Researcher: The target is a YlxR domain-containing protein from Corynebacterium.

Target sequence: MQANRARPIRLRTCIAHRTTHPDSELLRVVATTTAEGTVIAVPDPQRSHPGRGAWIQPTLAAYELAEKRRAFGRALRVSAAVDTGQIRKYLEAKAAKEPHAVAGDGRGEDPEIVRKTEH

Starting binder: NRRLLRRIIREFEEVFVNLLEEDISEEELEDPRFMDRRLENSIRTFLRHYLRRHGLDEDREEIYRILRRRFRRRLLRIVRRVLRRARRRQ

Predicted structure:
Amino acid sequence: MQANRARPIRLRTCIAHRTTHPDSELLRVVATTTAEGTVIAVPDPQRSHPGRGAWIQPTLAAYELAEKRRAFGRALRVSAAVDTGQIRKYLEAKAAKEPHAVAGDGRGEDPEIVRKTEH
Amino acid sequence: NRRLLRRIIREFEEVFVNLLEEDISEEELEDPRFMDRRLENSIRTFLRHYLRRHGLDEDREEIYRILRRRFRRRLLRIVRRVLRRARRRQ
């Protein structure tokens, strides 16, 4: 039974470049706190974790820019330092399995600034 | 054609309001130049993916101009609605 009208498109801002994308093109990331009190950022590709999420293009380049700009903590609304190592490991694993996609699939090119996509 | 356009208008409005409520600060909502740019970029991003997702062969630039004109006139009303909701939650 396939009576679905595709769900409405939802737009989210990628935290790395602050660009607008359909959420289907982004990785959801959530914060959790370990028993020791460390806040970690966890990839949520199934979108199954409760709470507020942050959204990022699923590339190592976007990860590195988000780290440089300290965007994970800001978007996840945590004041403590956030361990993002699991995000990096997830993206490295994804890149190793899809080398061609990583090379050409960035598509974060003109979100709001430089758009010069094809007319 | 007219029914499709009405659906596109309704769905874009829902998408845009959600974006503003989730991702845009009150300071940004009060900046008209920022909001004009955000509206235009949102329309372009939405149409690109909507038409592709639904396999529609419509003239994207024609629909963009219709949405831009309509939503520029409504932008102040939409922003006021979002601001009222945000302030009520605080």

Modeller: All structures and binding changes here are computational predictions, not measurements.

Researcher: How does Phe46Asp, in the binder's third helix, change binding?

Modeller: It sharply erodes predicted binding. Phe46 rests against target Ile9, whereas the mutant has no reliable placement on the target. Burying a charge where a hydrophobic ring sat is probably costly. The starting binder remains our reference, the best design so far.

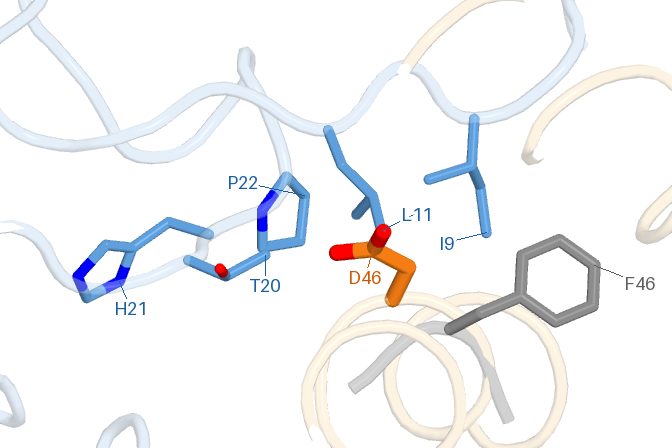
Phe46Asp overlaid on the earlier pose, with the old side chain gray, the new one orange and target residues, including Ile9, Leu11 and Pro22, blue. Each close-up shows one of several predicted models, with close polar atoms joined by dashes; the discussion ignores those that don't recur across predictions.

Researcher: Rank Leu19Tyr, in the first helix, against the reference.

Modeller: The mutant is predicted to be far stronger and becomes the reference. Leucine only grazes target Leu11 and Thr13. Tyrosine lies against target Leu11, Arg12 and Thr20 and hydrogen-bonds to Thr13 and Thr20. A ring tipped with a hydroxyl seems to suit this partly polar patch.

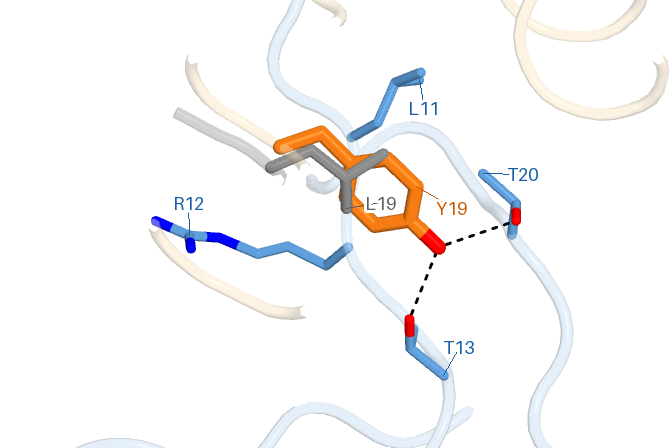
Leu19Tyr with target Leu11, Arg12, Thr13 and Thr20.

Researcher: Does Arg44Gly, in the third helix, tend to improve or spoil binding?

Modeller: Neither, according to the prediction, so the reference stays. Neither residue keeps a lasting contact with the target, which may be why the side chain is dispensable.

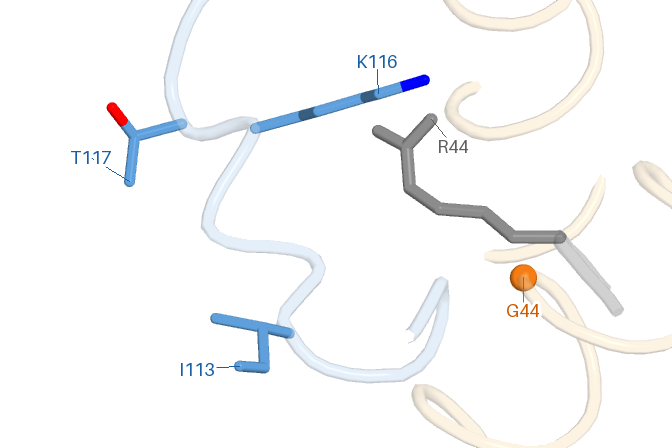
Arg44Gly with target Ile113, Lys116 and Thr117.

Researcher: Imagine the reference with Val15Tyr/Tyr19Asn, both in the first helix. How would its affinity compare?

Modeller: Expected affinity is much lower. Binder Val15 nestles against target Ile9 and Leu11, and Tyr19 covers the neighbouring patch, but the mutant finds no convincing binding position. Tyrosine may crowd position 15, and asparagine may be too short to replace the ring at 19. Their effects cannot be separated here.

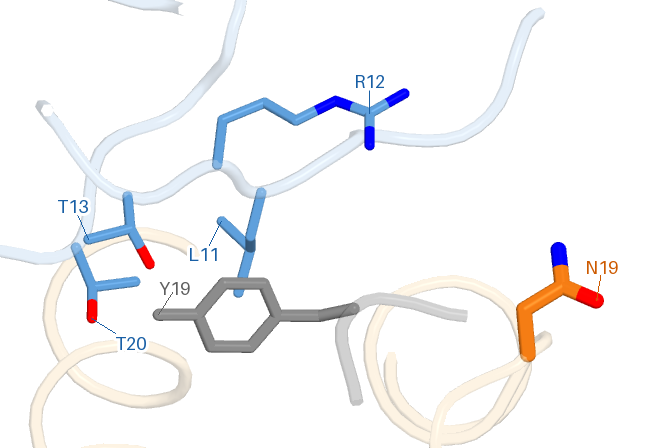
Tyr19Asn overlaid on the earlier pose, with target Leu11, Arg12, Thr13 and Thr20.

Researcher: What does Arg48Ala/Glu61Lys do to binding?

Modeller: It leaves modelled binding about as it is, and neither mutation is kept. Arg48, in the third helix, only brushes target Asp110, and alanine makes no stable contact. Position 61, in the fourth helix, engages the target with neither charge. Binder Arg53 gains packing against target Ile9, without evident benefit.

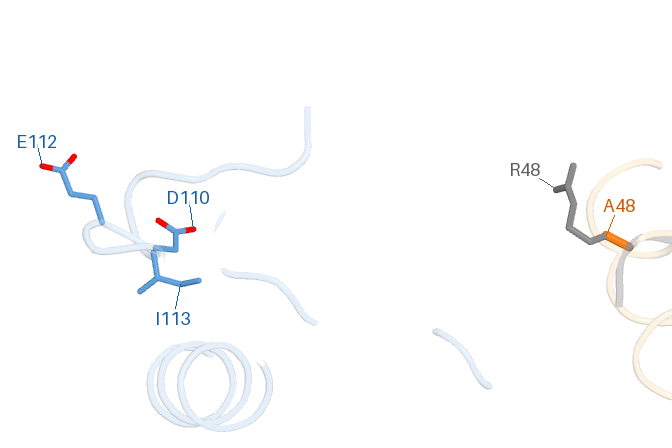
Arg48Ala with target Asp110, Glu112 and Ile113.

Researcher: Which binds more strongly, the reference or Asp23Tyr, in the loop after the first helix?

Modeller: The reference, by a wide predicted margin. Asp23 sits against target Arg12, forms a salt bridge with it, and hydrogen-bonds to the backbone and side chain of target Thr13. With tyrosine, no trustworthy complex emerges. A bulky neutral ring presumably cannot reproduce that compact polar network.

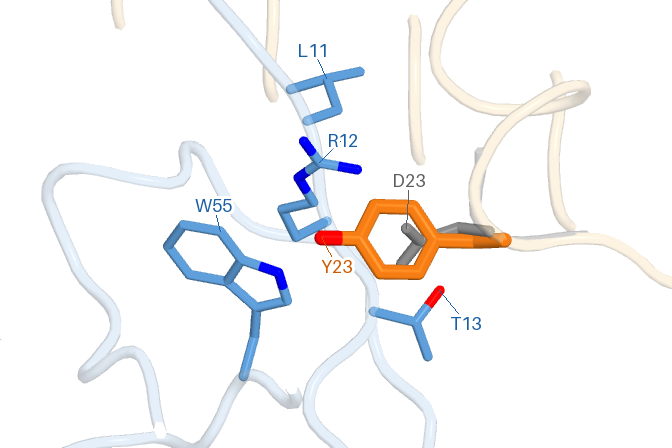
Asp23Tyr overlaid on the earlier pose, with target Leu11, Arg12, Thr13 and Trp55.

Researcher: Is Arg48Lys likely to help or hurt?

Modeller: It seems to do neither in the model, so arginine stays. Lysine trades a glancing contact with target Asp110 for packing against target Glu109. It keeps a flexible positive side chain near the same acidic stretch, which probably contributes little.

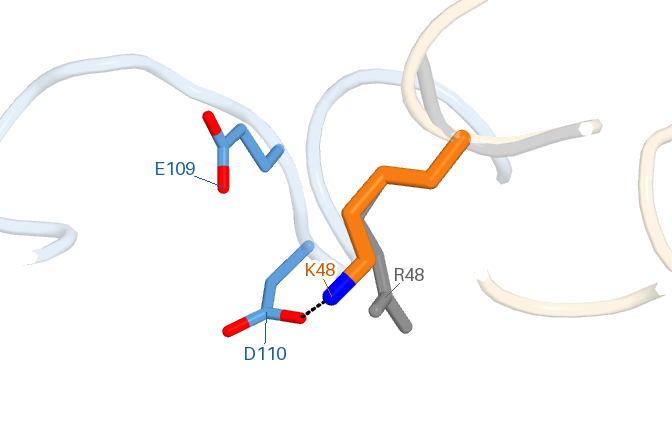
Arg48Lys with target Glu109 and Asp110, the old binder overlaid on the new pose.

Researcher: Suppose the only difference is Phe46Asn. What happens to affinity?

Modeller: Computed affinity falls steeply. The ring's contact with target Ile9 is gone, and the binder cannot be placed with confidence. Since neutral asparagine fails as aspartate does, the likely problem in both is the loss of hydrophobic bulk, more than charge.

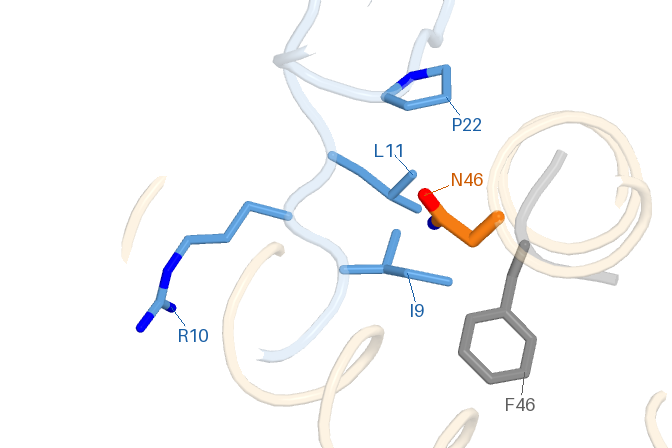
Phe46Asn overlaid on the earlier pose, with target Ile9, Arg10, Leu11 and Pro22.

Researcher: Briefly, how does Asp23Thr affect binding?

Modeller: It erodes predicted binding. Threonine only skims target Leu11, Arg12 and Thr13, without aspartate's salt bridge or hydrogen bonds. Being small and polar is apparently insufficient, and this arrangement seems to need the carboxylate.

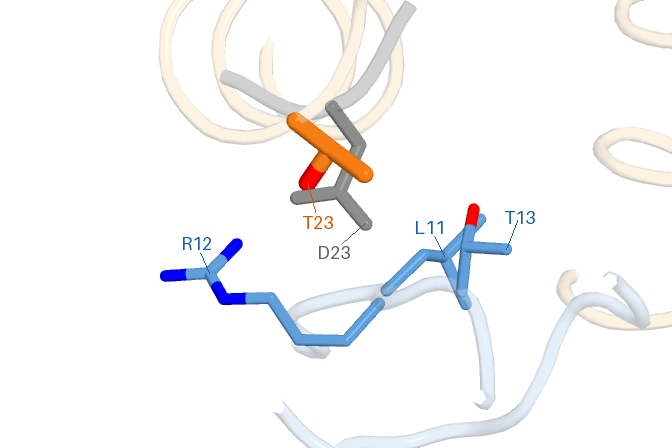
Asp23Thr with target Leu11, Arg12 and Thr13.

Researcher: How does Asp23Gly rank against the reference?

Modeller: The reference is predicted to bind more strongly. Glycine gives up the links to target Arg12 and Thr13 and just reaches target Arg52. The binder shifts, its Asn18 gaining a hydrogen bond to target Arg12 while its Arg38 loses one to target Thr20. The missing carboxylate is again a plausible cause.

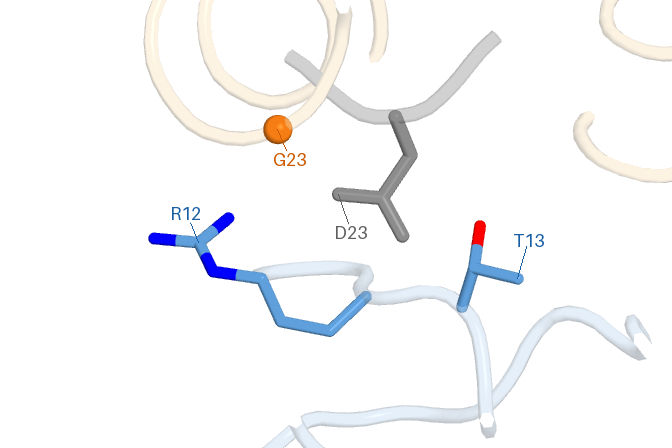
Asp23Gly with target Arg12 and Thr13.

Researcher: Would Arg53Thr, in the third helix, improve binding or spoil it?

Modeller: It is expected to do neither, and the reference is unchanged. Arg53 hydrogen-bonds to the backbone of target Arg7, while threonine has no persistent partner. The binder moves, and its Tyr50 leaves target Ile9, suggesting that neither contact is essential.

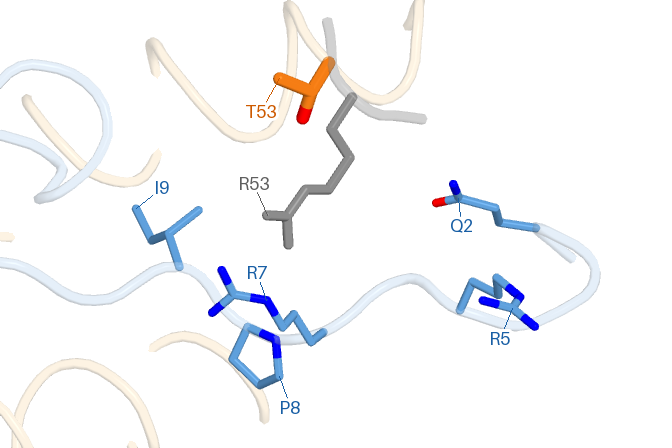
Arg53Thr with target Arg5, Arg7, Pro8 and Ile9.

Researcher: Picture a version with Arg48His. How does its affinity compare?

Modeller: Predicted affinity is comparable, and the mutation is not kept. The faint contact with target Asp110 disappears, and binder Asn18 picks up a hydrogen bond to target Arg12. With alanine, lysine and histidine all tolerated, position 48 looks peripheral.

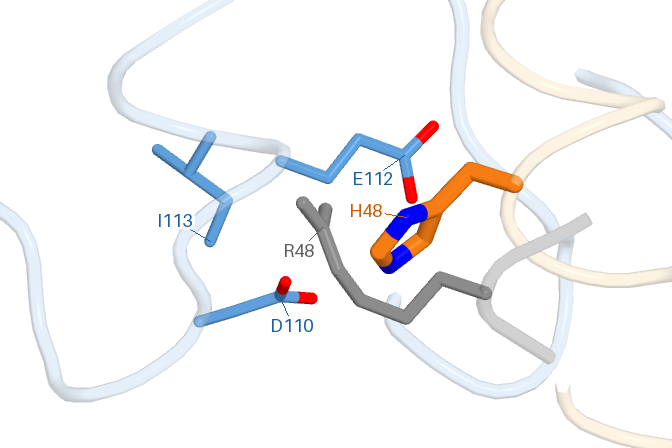
Arg48His with target Asp110, Glu112 and Ile113.

Researcher: How does Tyr19Leu/Arg53Thr change binding?

Modeller: It boosts predicted binding, and this mutant becomes the reference. Leu19 lies against target Arg12 and Thr20 without tyrosine's hydrogen bonds, and Thr53 lets go of target Arg7. The binder settles differently: its Asp23 swaps a salt bridge with target Arg12 for one with Arg18, and its Val15 leaves target Ile9. Binder Asn41 now meets target Thr19 and hydrogen-bonds to the backbone of Thr20.

This is simply the starting binder plus Arg53Thr, a mutation that makes little difference alongside Tyr19. The two positions therefore seem to act together, perhaps by favouring the new arrangement.

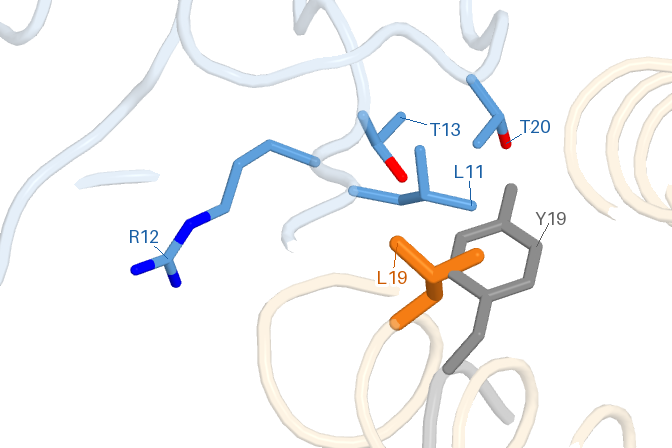
Tyr19Leu with target Leu11, Arg12, Thr13 and Thr20.

Researcher: Which is stronger, this reference or Glu22Asn, in the first helix?

Modeller: The reference is far stronger in the prediction. Glu22 forms a salt bridge with target Arg12, and its backbone hydrogen-bonds to target Arg52 and Arg77. The mutant has no dependable bound structure. Shorter and uncharged, asparagine cannot form that bridge, which probably anchors this end of the helix.

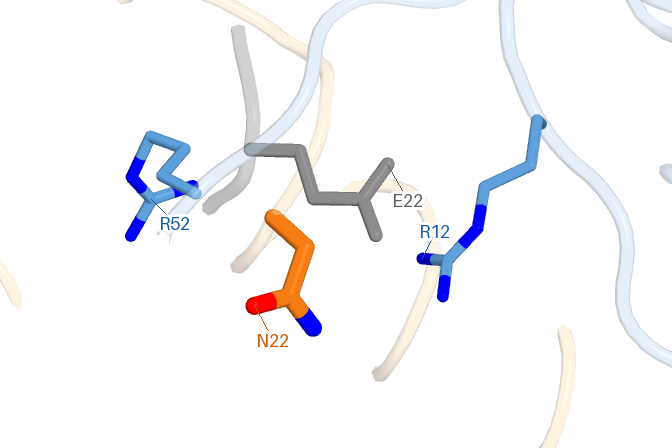
Glu22Asn with target Arg12 and Arg52.

Researcher: Does Leu19Met tend to help or harm binding?

Modeller: It harms modelled binding badly. Methionine contacts target Leu11 instead of Arg12 and Thr20, and the binder shifts. Its Glu22 and Asp23 lose their salt bridges to target Arg12 and Arg18, respectively. Asp23 returns to target Arg12 and Thr13, and binder Thr45 meets target Pro22, apparently without compensating. Leucine's branched shape may hold the arrangement better than a flexible chain.

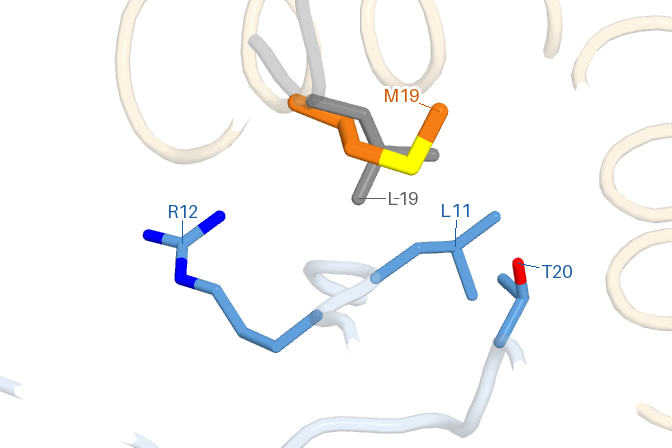
Leu19Met with target Leu11, Arg12 and Thr20, the old binder overlaid on the new pose.

Researcher: Imagine changing only Arg38Pro, in the third helix. Where would affinity stand?

Modeller: Far below the reference, as computed. Arg38 hydrogen-bonds to target Thr13, though it sits near the like charge of target Arg18. Proline holds no contact and may distort the helix. The binder repositions, gaining contacts through Val15, Asn18 and Asp23, but losing the salt bridges to target Arg12 and Arg18 and its Asn41 packing against target Thr19.

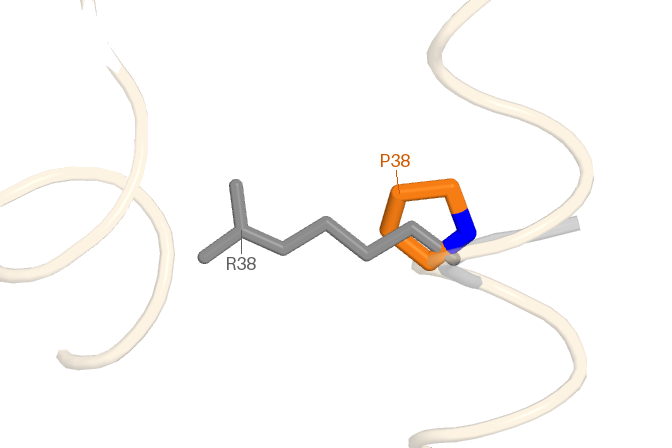
Arg38Pro, with the old binder overlaid on the new pose.

Researcher: What is the effect of His54Tyr, further along that helix?

Modeller: It greatly erodes predicted binding. Local contacts do not explain this, as histidine scarcely reaches target Asn4 and tyrosine only brushes Asn4, Arg5 and Ala6. The accompanying shift may matter more: binder Asp23 switches from target Arg18 back to Arg12, while binder Asn41 and Ser42 lose their respective contacts with target Thr19 and Thr20.

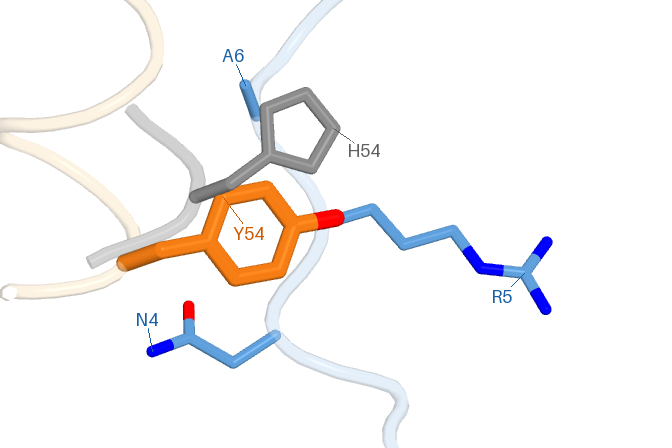
His54Tyr with target Asn4, Arg5 and Ala6.

Researcher: Rank Asp23Tyr, made on the present reference, against that reference.

Modeller: The mutant is predicted to be stronger and becomes the reference. Here Asp23 forms salt bridges with target Arg18 and Arg74 and touches Ala75. Tyrosine instead lies against target Ile15, Arg74 and Ala75. Binder Ile24 gains a backbone hydrogen bond to target Arg74, binder Glu26 adds packing and a salt bridge there, and binder Arg38 loses its close like-charge pairing with target Arg18.

The same mutation fares very poorly when position 23 faces target Arg12 and Thr13. The difference is probably that the repositioned loop offers the ring a nonpolar surface.

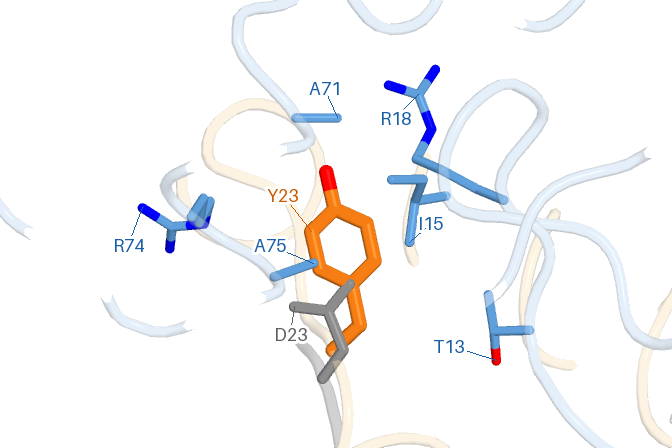
Asp23Tyr with target Ile15, Arg18, Arg74 and Ala75.

Researcher: Which design is best overall?

Modeller: The starting binder with Asp23Tyr/Arg53Thr, with position 19 back to leucine. Its predicted binding is far better than at the start, and its interface is modelled with confidence.

Final binder: NRRLLRRIIREFEEVFVNLLEEYISEEELEDPRFMDRRLENSIRTFLRHYLRTHGLDEDREEIYRILRRRFRRRLLRIVRRVLRRARRRQ

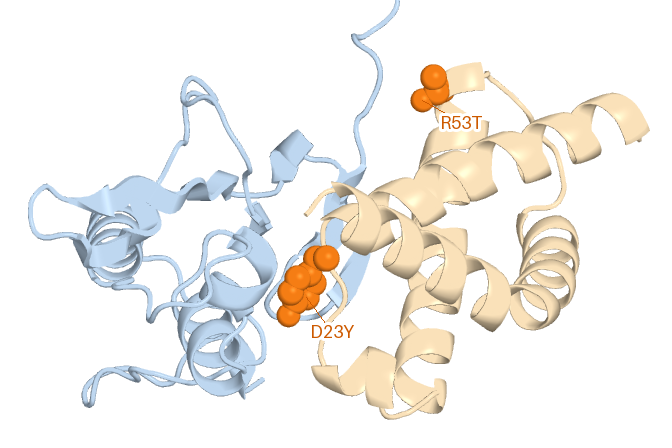
The final complex, with the target pale blue, the binder pale orange and the Asp23Tyr/Arg53Thr side chains as orange spheres.

Researcher: What does this target want from a binder?

Modeller: The predictions favour a hydrophobic centre bordered by acidic side chains. Binder Val15, Leu19 and Phe46 gather around target Leu11. Glutamates pair with the target's arginines: Glu22 with Arg12, Glu26 with Arg74, and Glu27 and Glu28 with Arg18. The binder's third helix supplies hydrogen bonds, from Arg38 to target Thr13 and from Asn41, Ser42 and Thr45 to target Thr20.

Binder position 23 depends on its surroundings, favouring aspartate when it faces target Arg12 and Thr13, but tyrosine in the arrangement reached with Leu19 and Thr53. Positions 44, 48 and 61 tolerate the changes tried.

The predictions argue against small polar residues at 46, removing the charge at 22, methionine at 19, proline at 38, tyrosine at 54 and the Val15Tyr/Tyr19Asn pair. Each preference belongs to the arrangement in which it appears, so a rejected mutation can deserve another look once the binder sits differently.